# Reading an antibody interface on a DUF6457 domain, swap by swap

The target is the DUF6457 domain-containing protein from Microbacteriaceae.

Target sequence: MTTDAPTPAELDEWVARLAPELGLDAADVPTGRVLDLARDVAHGVARPGAPVSAFVVGLAVGRGLDLDEALARVDALLAERRD

Starting antibody, VH and VL: VH: QVQLVQSGAEVKKPGASVKVSCKASGFTFTSGGYHWVRQAPGQRLEWMGWIYAKFGNKIYDAKFQGRVTITRDTSASTAYMELSSLRSEDTAVYYCARDDDIFGNLEVWGQGTLVTVSS VL: DIVMTQSPDSLAVSLGERATINCKSSQSLLDIYYGINLLAWYQQKPGQPPKLLIYWASRRASGVPDRFSGSGSGTDFTLTISSLQAEDVAVYYCKQQLDLHTFGGGTKVEIK

In silico complex, binder last:
């Protein structure tokens, strides 16, 4: 076990501090799903697309789109990219 | 316990093909990229290509384009590498390795599969 | 295509002494979006698969002793073993991962 890379616990602790600072409940932050999204976009598009896609999904969810639906739409776009 | 277990050693004649399997256990198969790396006797490690298990998108190194096919079977949690038109220079140990982040670090490796190409 | 060059090809070092391995890339390995160098070091002992030692040029992977350290940026990188142990006899490879993946030629480390 290493302490040199982020772990789920360290990241959860960061989110627990960050979310209230921005007026949000940390329990509402879907950290694991965001990490899955980031991995999918980095492998399917490019590494810098990961944080941008996370922000775009966050905006859509903030405006009322269901998270499962948002992620399904992203999956569909990534699946269309053949290589 | 996280591991990649590869199929056994193979002896092939020039002109044949070989298909090596790499079965993943101890983690979600679809959350990773699966890379193939070979090493001829006494030679450097040579990256061949990868596949992202979830979507099946793949990229090959230019050296192997046209001869290598990397696939996966998500129901079997297994990645495959097939190399065709074998020559004696293809004699090597073939490794699979897995990344699970956005940066491509190869943290988990299979035990290697020796492929010997001889007349 | 990014070319990776390691030096020396082989290195003999007395037990307890410092070993220094150099790796040069034909292009900068700095990912400008994340501010990290996408260079990793792998150790391969005889008859074994490679093992990740160092990632992002300078971060030790899990379970790697702190006598291993990585440094450098851009095109010039160094792996240092501060006090060579018998179990450190291996071939060491750098690998760029900015644009696909390319291994260096390897440096064989032996005990003098």
């Amino acid at each position: 076990m290493t302490t040199d890379a982020p772990t789920p616990a360290e990241l959860d602790e960061w989110v627990a501090r960050l979310a209230p600072e921005l007026g949000l409940d940390a329990a509402d932050v879907p950290t694991g799903r965001v990490l899955d999204l980031a991995r999918d976009v980095a492998h399917g598009v490019a590494r810098p697309g990961a944080p941008v896609s996370a922000f775009v999904v966050g905006l859509a969810v903030g405006r009322g789109l269901d998270l499962d639906e948002a992620l399904a739409r992203v999956d569909a776009l990534l699946a269309e990219r053949r290589d | 316990q996280v591991q990649l277990v590869q199929s056994g050693a193979e002896v092939k004649k020039p002109g044949a093909s070989v298909k090596v399997s790499c079965k993943a256990s101890g983690f979600t198969f679809t959350s990773g990229g699966y890379h193939w790396v070979r090493q001829a006797p006494g030679q450097r490690l040579e990256w061949m290509g990868w596949i992202y298990a979830k979507f099946g998108n793949k990229i090959y190194d230019a050296k192997f384009q046209g001869r290598v096919t990397i696939t996966r079977d998500t129901s079997a949690s297994t990645a495959y590498m097939e190399l065709s038109s074998l020559r004696s220079e293809d004699t090597a140990v073939y490794y699979c390795a897995r990344d699970d982040d956005i940066f491509g670090n190869l943290e988990v490796w299979g035990q290697g599969t020796l492929v010997t190409v001889s007349s | 295509d990014i070319v990776m060059t390691q030096s020396p090809d082989s290195l003999a070092v007395s037990l307890g002494e410092r070993a220094t391995i150099n790796c040069k890339s034909s292009q900068s390995l700095l990912d400008i979006y994340y501010g990290i160098n996408l260079l990793a070091w792998y150790q391969q002992k005889p008859g074994q698969p490679p093992k990740l030692l160092i990632y992002w040029a300078s971060r030790r992977a899990s379970g790697v002793p702190d006598r291993f350290s990585g440094s450098g940026s851009g095109t010039d990188f160094t792996l240092t073993i501060s006090s060579l142990q018998a179990e450190d006899v291996a071939v060491y490879y750098c690998k760029q991962q900015l644009d696909l993946h390319t291994f260096g030629g390897g440096t064989k480390v032996e005990i003098k």

Every structure and every binding outcome described here is computed, not measured.

## CDR-H1 and CDR-H3

Trial 1 makes two VH swaps in the starting design, p.Ser31Lys + p.Phe103Trp. Our calculations indicate that the pair favors complex formation with the target, by a plain margin. Residues are counted sequentially along each chain, so Ser31 is in CDR-H1 and Phe103 in CDR-H3. Ser31 uses its backbone to hydrogen-bond target Arg39. Lys31 gives up that bond, but its side chain forms salt bridges with target Asp4 and Asp36 and rests against Asp36 and Arg39. At 103, Trp does what Phe did: its backbone bonds to target Arg47 and its ring lies against the same residue. A positive side chain between two acids is a likely source of the gain, though the trial cannot separate the two swaps. Both carry forward, and this design becomes the incumbent.

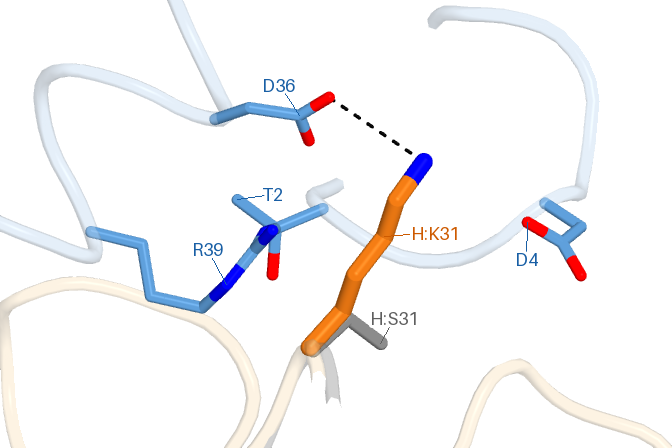
VH p.Ser31Lys, with the old side chain in gray, the new one in orange, and target Thr2, Asp4, Asp36 and Arg39 in blue. Only one of the repeated predictions is pictured each time, with dashes for its possible hydrogen bonds; the description keeps to bonds found in a majority of the models.

Trial 2 puts p.Asp100Pro into CDR-H3 of VH. When you put this swap into the binder, predicted affinity for the target falls by a large margin. Asp100 has only a glancing contact with target Arg39. Pro100 is modelled with a backbone hydrogen bond to that same Arg39, which looks like an improvement on paper, so the contacts do not explain the drop. One possible factor is the loss of a negative charge near a positively charged arginine. The incumbent keeps Asp100.

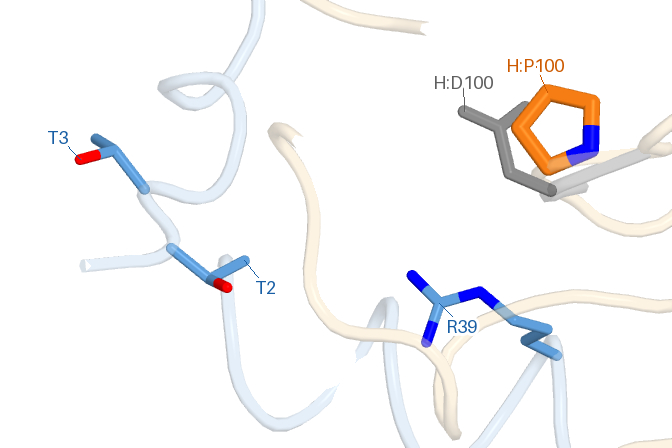
VH p.Asp100Pro, with target Thr2, Thr3 and Arg39.

## CDR-L1

Trial 3 moves to the light chain, with p.Ile36Lys in CDR-L1 of VL. Owing to this swap, the complex is predicted to strengthen, again by a plain margin. Neither the old Ile36 nor the new Lys36 makes a steady contact with the target. The change is from a greasy side chain to a charged one, but nothing in the modelled interface shows how that helps, and the cause is best left open. Lys36 joins the incumbent.

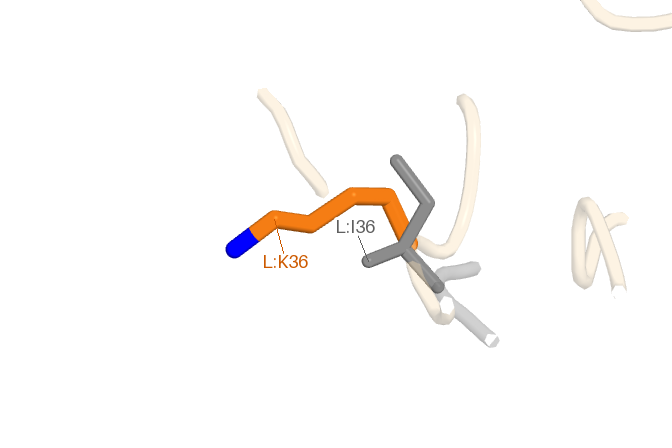
VL p.Ile36Lys, where no target residue is close enough to be drawn.

## CDR-H2 and its neighbors

Trial 4 again makes two VH swaps, p.Asn57Glu + p.Trp103Asp, the first in CDR-H2 and the second in CDR-H3. After them, the binder is predicted to hold on to the target far more loosely than the incumbent does. The side chain of Asn57 hydrogen-bonds the backbone of target His43 and lies against Arg82. Glu57 loses that bond and merely grazes His43, Gly44 and Arg82. Trp103 has its backbone bond and its ring on target Arg47, while Asp103 keeps only a slight touch, even though its charge is opposite to arginine's. The likeliest reading is that lost contacts at both sites add up, but the trial cannot say which swap costs more. Asn57 and Trp103 both stay.

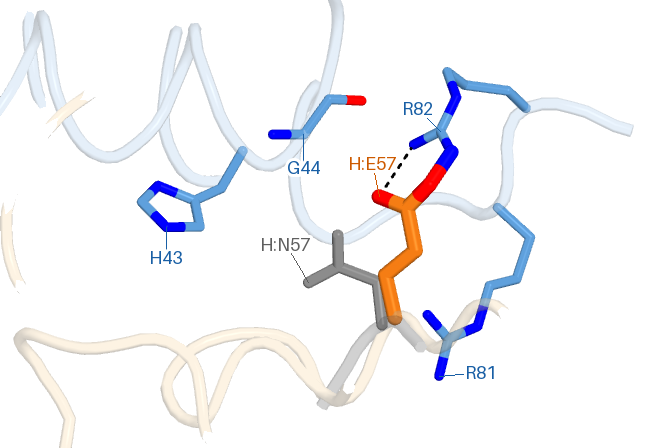
VH p.Asn57Glu, with target His43, Gly44, Arg81 and Arg82.

Trial 5 makes the smallest of changes, p.Gly33Ala in CDR-H1 of VH. Our calculations indicate that this swap favors complex formation with the target, by a plain margin. Gly33 has no side chain and only skims target His43. Ala33 adds a single methyl group, which now sits against the His43 ring. Nearby, VH Tyr52 also picks up a side-chain hydrogen bond to the backbone of target Asp40. The added methyl probably fills a little unused space beside the histidine. Ala33 is carried forward in the new incumbent.

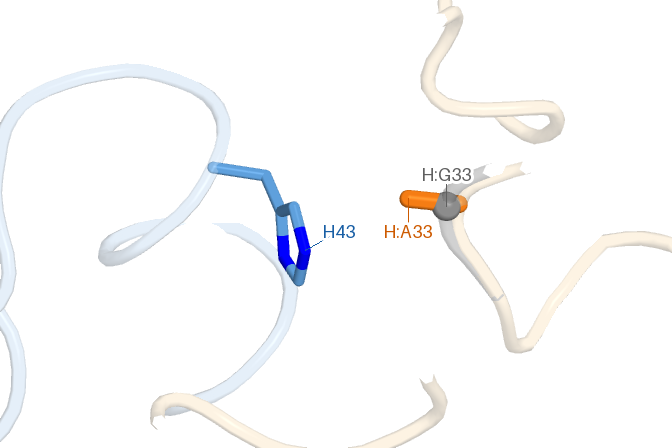
VH p.Gly33Ala, with target His43.

Trial 6 tests p.Lys54Tyr in CDR-H2 of VH. When you put this swap into the binder, predicted affinity for the target falls by a large margin. Lys54 lies against target Asp40 and makes salt bridges with both Asp40 and Asp75. Tyr54 keeps a foothold on Asp75, through a hydrogen bond and ring contact, but Asp40 loses its partner. Two side effects look favorable: VH Tyr52 gains a hydrogen bond to target Arg39, and VH Arg72 no longer sits close to the like-charged Arg82. They evidently do not make up the difference. The probable reason is charge, since tyrosine is neutral and cannot pair with two acids as lysine does. The incumbent retains Lys54.

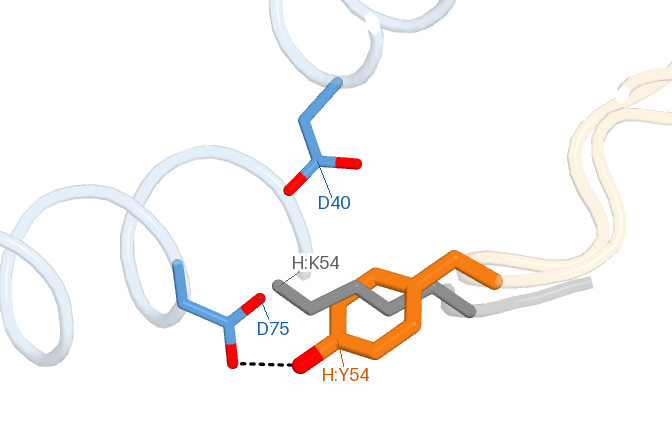
VH p.Lys54Tyr, with target Asp40 and Asp75.

## Around target His43

Trial 7 pairs p.Gly32Ala + p.Asp99Glu in VH, one in CDR-H1 and one in CDR-H3. Owing to these swaps, the complex is predicted to stay about as it was. Ala32, like Gly32, hardly reaches target Arg39. Glu99 keeps the hydrogen bond that Asp99 makes to target His43 and adds side-chain contact with it. Against that, VH Thr28 loses its hydrogen bonds to target Asp4, and Ala33 comes away from His43. The gains and losses may simply cancel. The incumbent is unchanged.

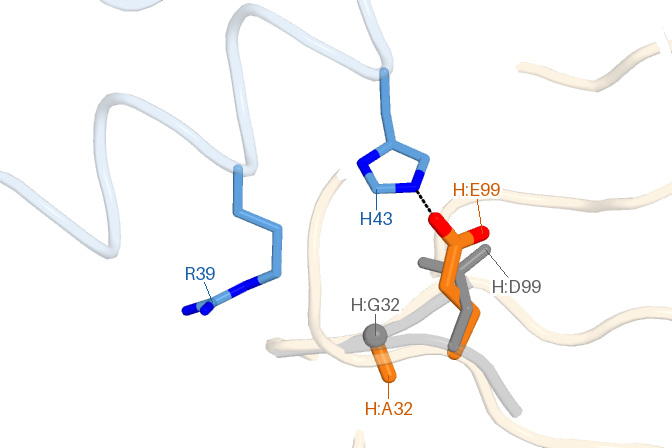
VH p.Gly32Ala and p.Asp99Glu, with target Arg39 and His43.

Trial 8 takes p.Asp99Glu in VH on its own. After this swap, the binder is predicted to hold on to the target about as tightly as the incumbent does. Glu99 makes the same hydrogen bond to target His43 that Asp99 makes. Elsewhere, VH Ile102 loses its contact with target Ala38, and VH Arg72 moves away from the like-charged Arg82. Both residues carry the same acidic group, so the shared bond is a reasonable explanation for the even result. Asp99 remains in the incumbent.

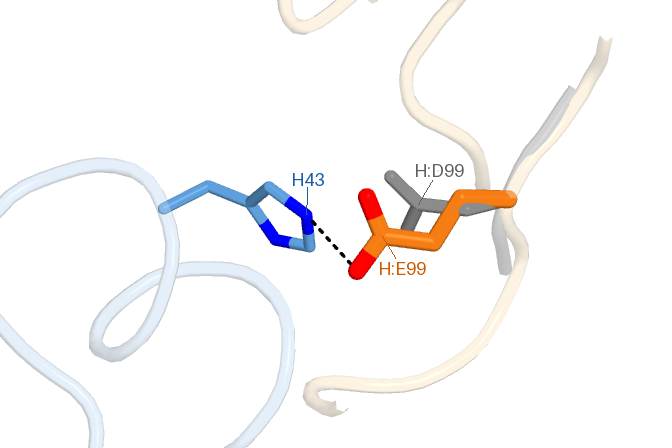
VH p.Asp99Glu, with target His43.

## CDR-H1 together with CDR-H2

Trial 9 combines p.Gly32Asn + p.Tyr52Arg in VH. Our calculations indicate that the pair strongly disfavors complex formation with the target. In the incumbent, Tyr52 is a hub: it lies against target Arg39, Asp40 and His43, and it hydrogen-bonds both the side chain and the backbone of Asp40. For the variant, the model does not settle on a trustworthy placement, so there are no new contacts to read at either site. Losing the tyrosine's ring and hydroxyl is a plausible part of the cost, but Asn32 cannot be cleared of blame. Neither swap is kept.

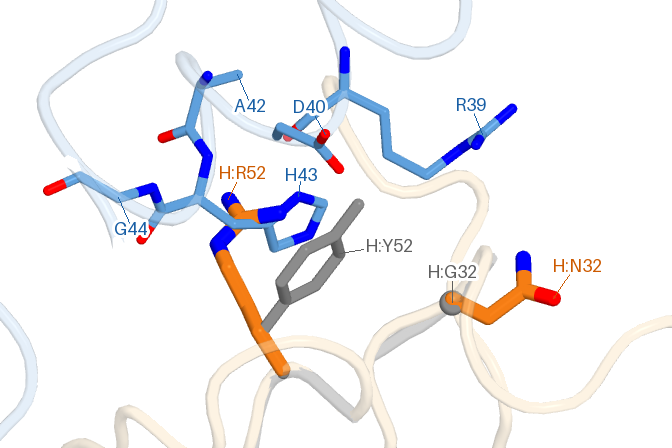
VH p.Gly32Asn and p.Tyr52Arg, laid onto the earlier design's pose, with target Arg39, Asp40, Ala42, His43 and Gly44.

Trial 10 joins p.Lys31Thr + p.Asn57Tyr in VH. When you put these swaps into the binder, predicted affinity for the target falls by a large margin. Thr31 gives up the salt bridge between Lys31 and target Asp36, and instead touches Arg39 and bonds to it through its backbone. Tyr57 covers more of the target than Asn57 does, reaching His43, Gly44, Arg81 and Arg82 and hydrogen-bonding the backbone of Leu78. It does, however, lose the bond to the backbone of His43, as Glu57 did. The lost salt bridge and the lost His43 bond are both reasonable suspects, and the trial does not separate them. Lys31 and Asn57 stay in the incumbent.

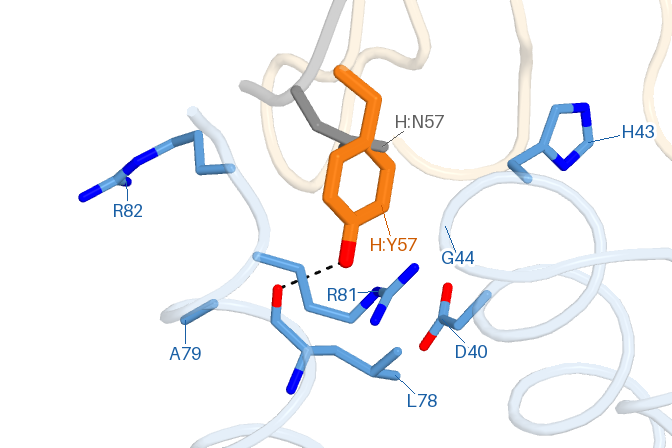
VH p.Asn57Tyr, with target Asp40, His43, Gly44, Leu78, Ala79, Arg81 and Arg82.

## CDR-H1 and CDR-H3 again

Trial 11 isolates p.Gly32Ala in CDR-H1 of VH. Owing to this swap, the complex is predicted to stay as it was, near enough. Gly32 only brushes target Arg39, and Ala32 does the same. A methyl group that finds nothing new to touch would be expected to change little. Gly32 stays.

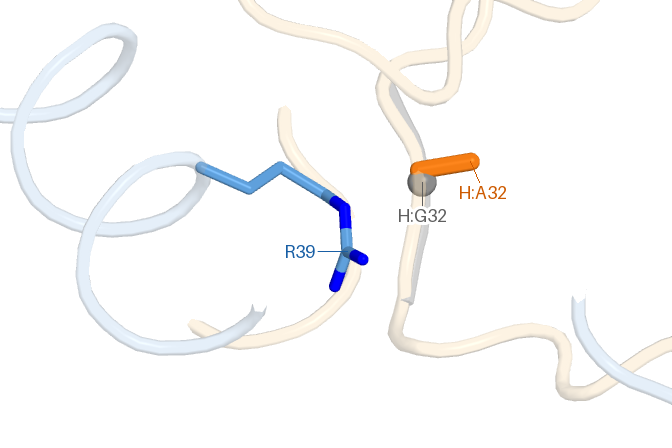
VH p.Gly32Ala, with target Arg39.

Trial 12 places p.Ile102Lys in CDR-H3 of VH. After this swap, the binder is predicted to hold on to the target far more loosely than the incumbent does. Ile102 lies against target Ala38 and Ala42, and its backbone bonds to Arg47. Lys102 keeps the backbone bond and the Ala42 contact but loses Ala38. The disturbance spreads: VH Thr28 loses its hydrogen bonds to target Asp4, VL Tyr34 leaves Pro48, and VH Lys31 ends up near the like-charged Arg39. A charged side chain is probably a poor match for a patch of alanines. Ile102 is retained.

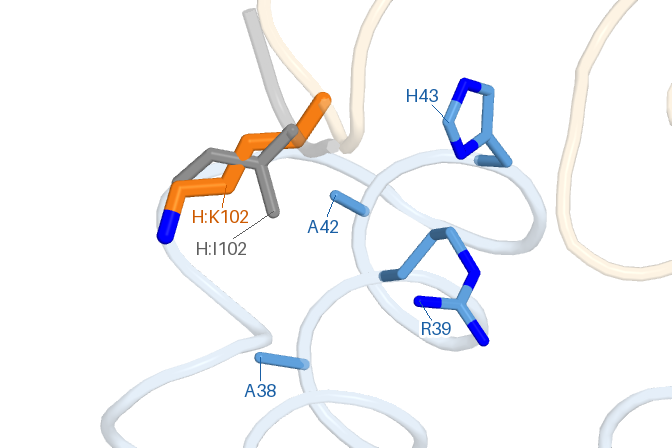
VH p.Ile102Lys, with target Ala38, Arg39, Ala42 and His43.

## Tyr52 and Asp101 of VH

Trial 13 removes a single hydroxyl, with p.Tyr52Phe in CDR-H2 of VH. Our calculations indicate that this swap disfavors complex formation with the target, by a plain rather than a large margin. Phe52 still lies against target Arg39, Asp40 and His43, but both hydrogen bonds to Asp40 are gone. VH Lys31 gains a backbone bond to Arg39, while VL Tyr34 loses its contact with Pro48. The missing hydroxyl is the natural suspect, because the ring's own contacts survive. The incumbent keeps Tyr52.

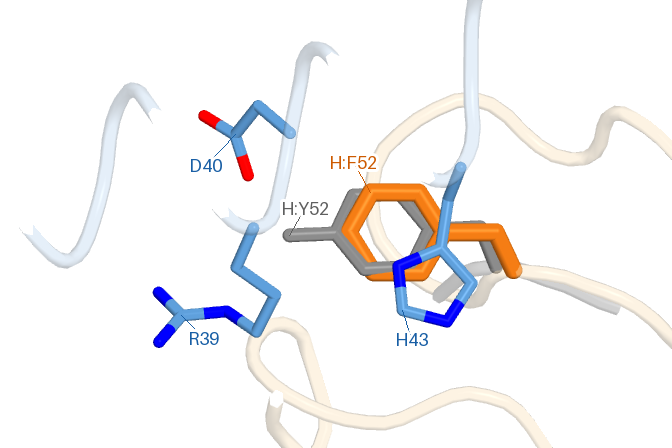
VH p.Tyr52Phe, with target Arg39, Asp40 and His43.

Trial 14 lengthens an acid by one carbon, with p.Asp101Glu in CDR-H3 of VH. When you put this swap into the binder, predicted affinity for the target falls by a large margin. Asp101 has only light contact with target Arg39 and His43, whereas Glu101 turns up against Met1. Around it, VH Thr28 loses its backbone bond to Asp4, Lys31 loses its contact with Asp36 and sits near Arg39, and Tyr52 loses its bond to the Asp40 backbone. Charge is unchanged, so the extra length may be what unsettles these neighbors. Asp101 stays in place.

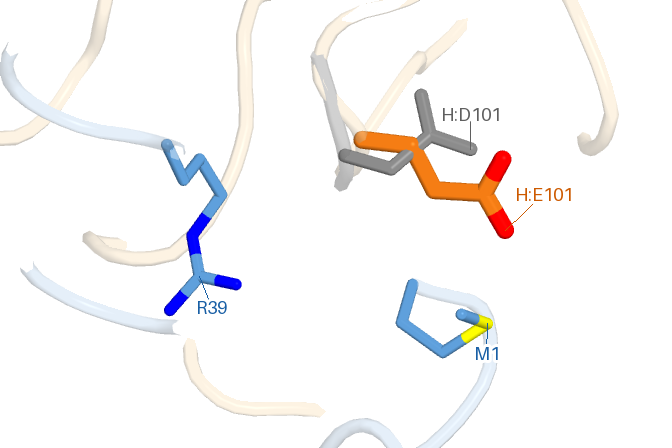
VH p.Asp101Glu, with target Met1 and Arg39.

Trial 15 returns to CDR-H2 of VH with p.Tyr52Ser. Owing to this swap, the complex is predicted to weaken by a large margin. Ser52 is too short to do tyrosine's work: it just grazes target His43, and the contacts with Arg39 and Asp40 disappear along with both hydrogen bonds. VH Asp101 and Lys31 gain backbone bonds, to His43 and Arg39 respectively, while Asp100 loses its own to Arg39. Serine keeps a hydroxyl but has no ring, so the fall suggests that the ring matters as well. Tyr52 remains.

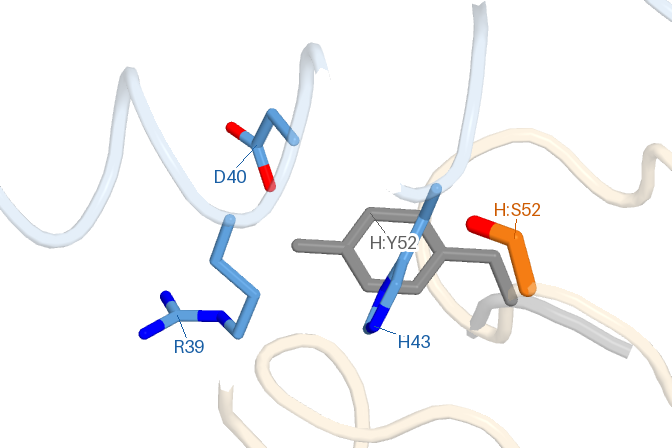
VH p.Tyr52Ser, with target Arg39, Asp40 and His43.

## CDR-L1 again

Trial 16 tries p.Leu38Ile in CDR-L1 of VL. After this swap, the binder is predicted to hold on to the target about as tightly as the incumbent does. Leu38 lies against target Arg47, and Ile38 touches it more lightly. VL Leu98 gains a backbone bond to Arg47, and VH Arg72 moves away from Arg82. The two side chains are equally greasy and similar in size, which fits the small effect. Leu38 is kept.

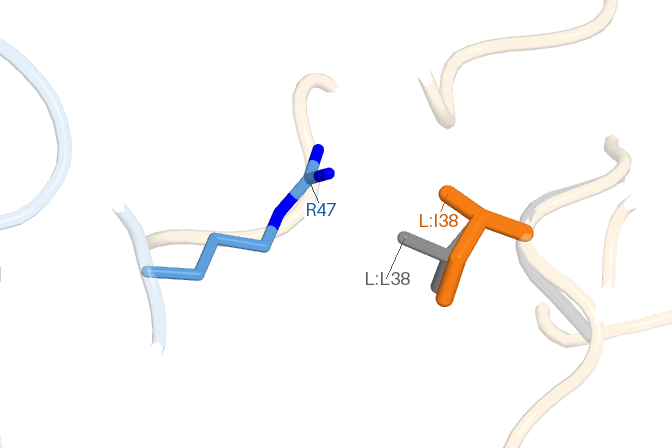
VL p.Leu38Ile, with target Arg47.

## The final complex

The best design is therefore the incumbent from trial 5. It carries p.Ser31Lys, p.Gly33Ala and p.Phe103Trp in VH and p.Ile36Lys in VL. It is predicted to bind far better than the starting antibody, with moderate confidence in the modelled interface.

Final antibody, VH and VL: VH: QVQLVQSGAEVKKPGASVKVSCKASGFTFTKGAYHWVRQAPGQRLEWMGWIYAKFGNKIYDAKFQGRVTITRDTSASTAYMELSSLRSEDTAVYYCARDDDIWGNLEVWGQGTLVTVSS VL: DIVMTQSPDSLAVSLGERATINCKSSQSLLDIYYGKNLLAWYQQKPGQPPKLLIYWASRRASGVPDRFSGSGSGTDFTLTISSLQAEDVAVYYCKQQLDLHTFGGGTKVEIK

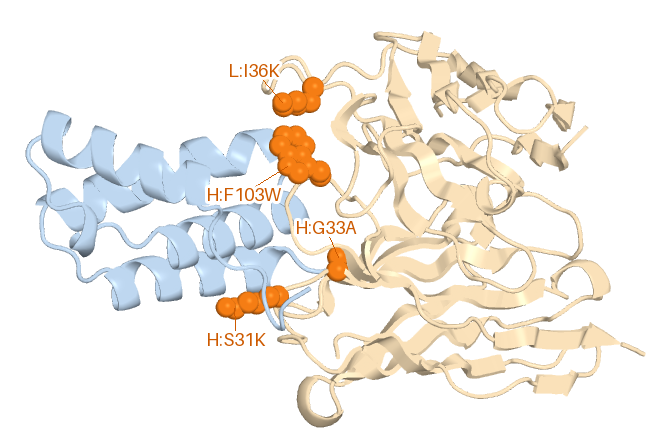
The whole final complex, with the target in pale blue, the binder in pale orange, and the side chains that differ from the start as orange spheres.

## What this target wants from a binder

The predictions favor a heavy chain that answers the target's acids with positive charge. Lys54 of VH, between Asp40 and Asp75, has the clearest support. Lys31, facing Asp36, fits the same pattern, but it was only ever swapped alongside another residue.

Position 52 of VH wants a tyrosine, with both its ring and its hydroxyl. Losing the hydroxyl alone costs something, and losing the ring as well costs far more. Position 33 favors a small methyl group against His43, and position 102 a greasy side chain over Ala38 and Ala42. At 57, asparagine and its bond to the His43 backbone look worth keeping, with some doubt, since both replacements came with a second swap. The same caution applies to an aromatic residue at 103 over Arg47.

Some positions are more forgiving. VH 99 accepts either acid, VH 32 accepts glycine or alanine, and VL 38 accepts leucine or isoleucine. VH Asp100 and Asp101 are not forgiving, although their own contacts are slight. Lysine at VL 36 is favored for reasons the model does not reveal.

What to avoid, on these predictions, is a neutral side chain in place of Lys54, a charged one at 102, a small one at 52, and any change at 100 or 101 that is judged safe only because the residue seems to touch so little.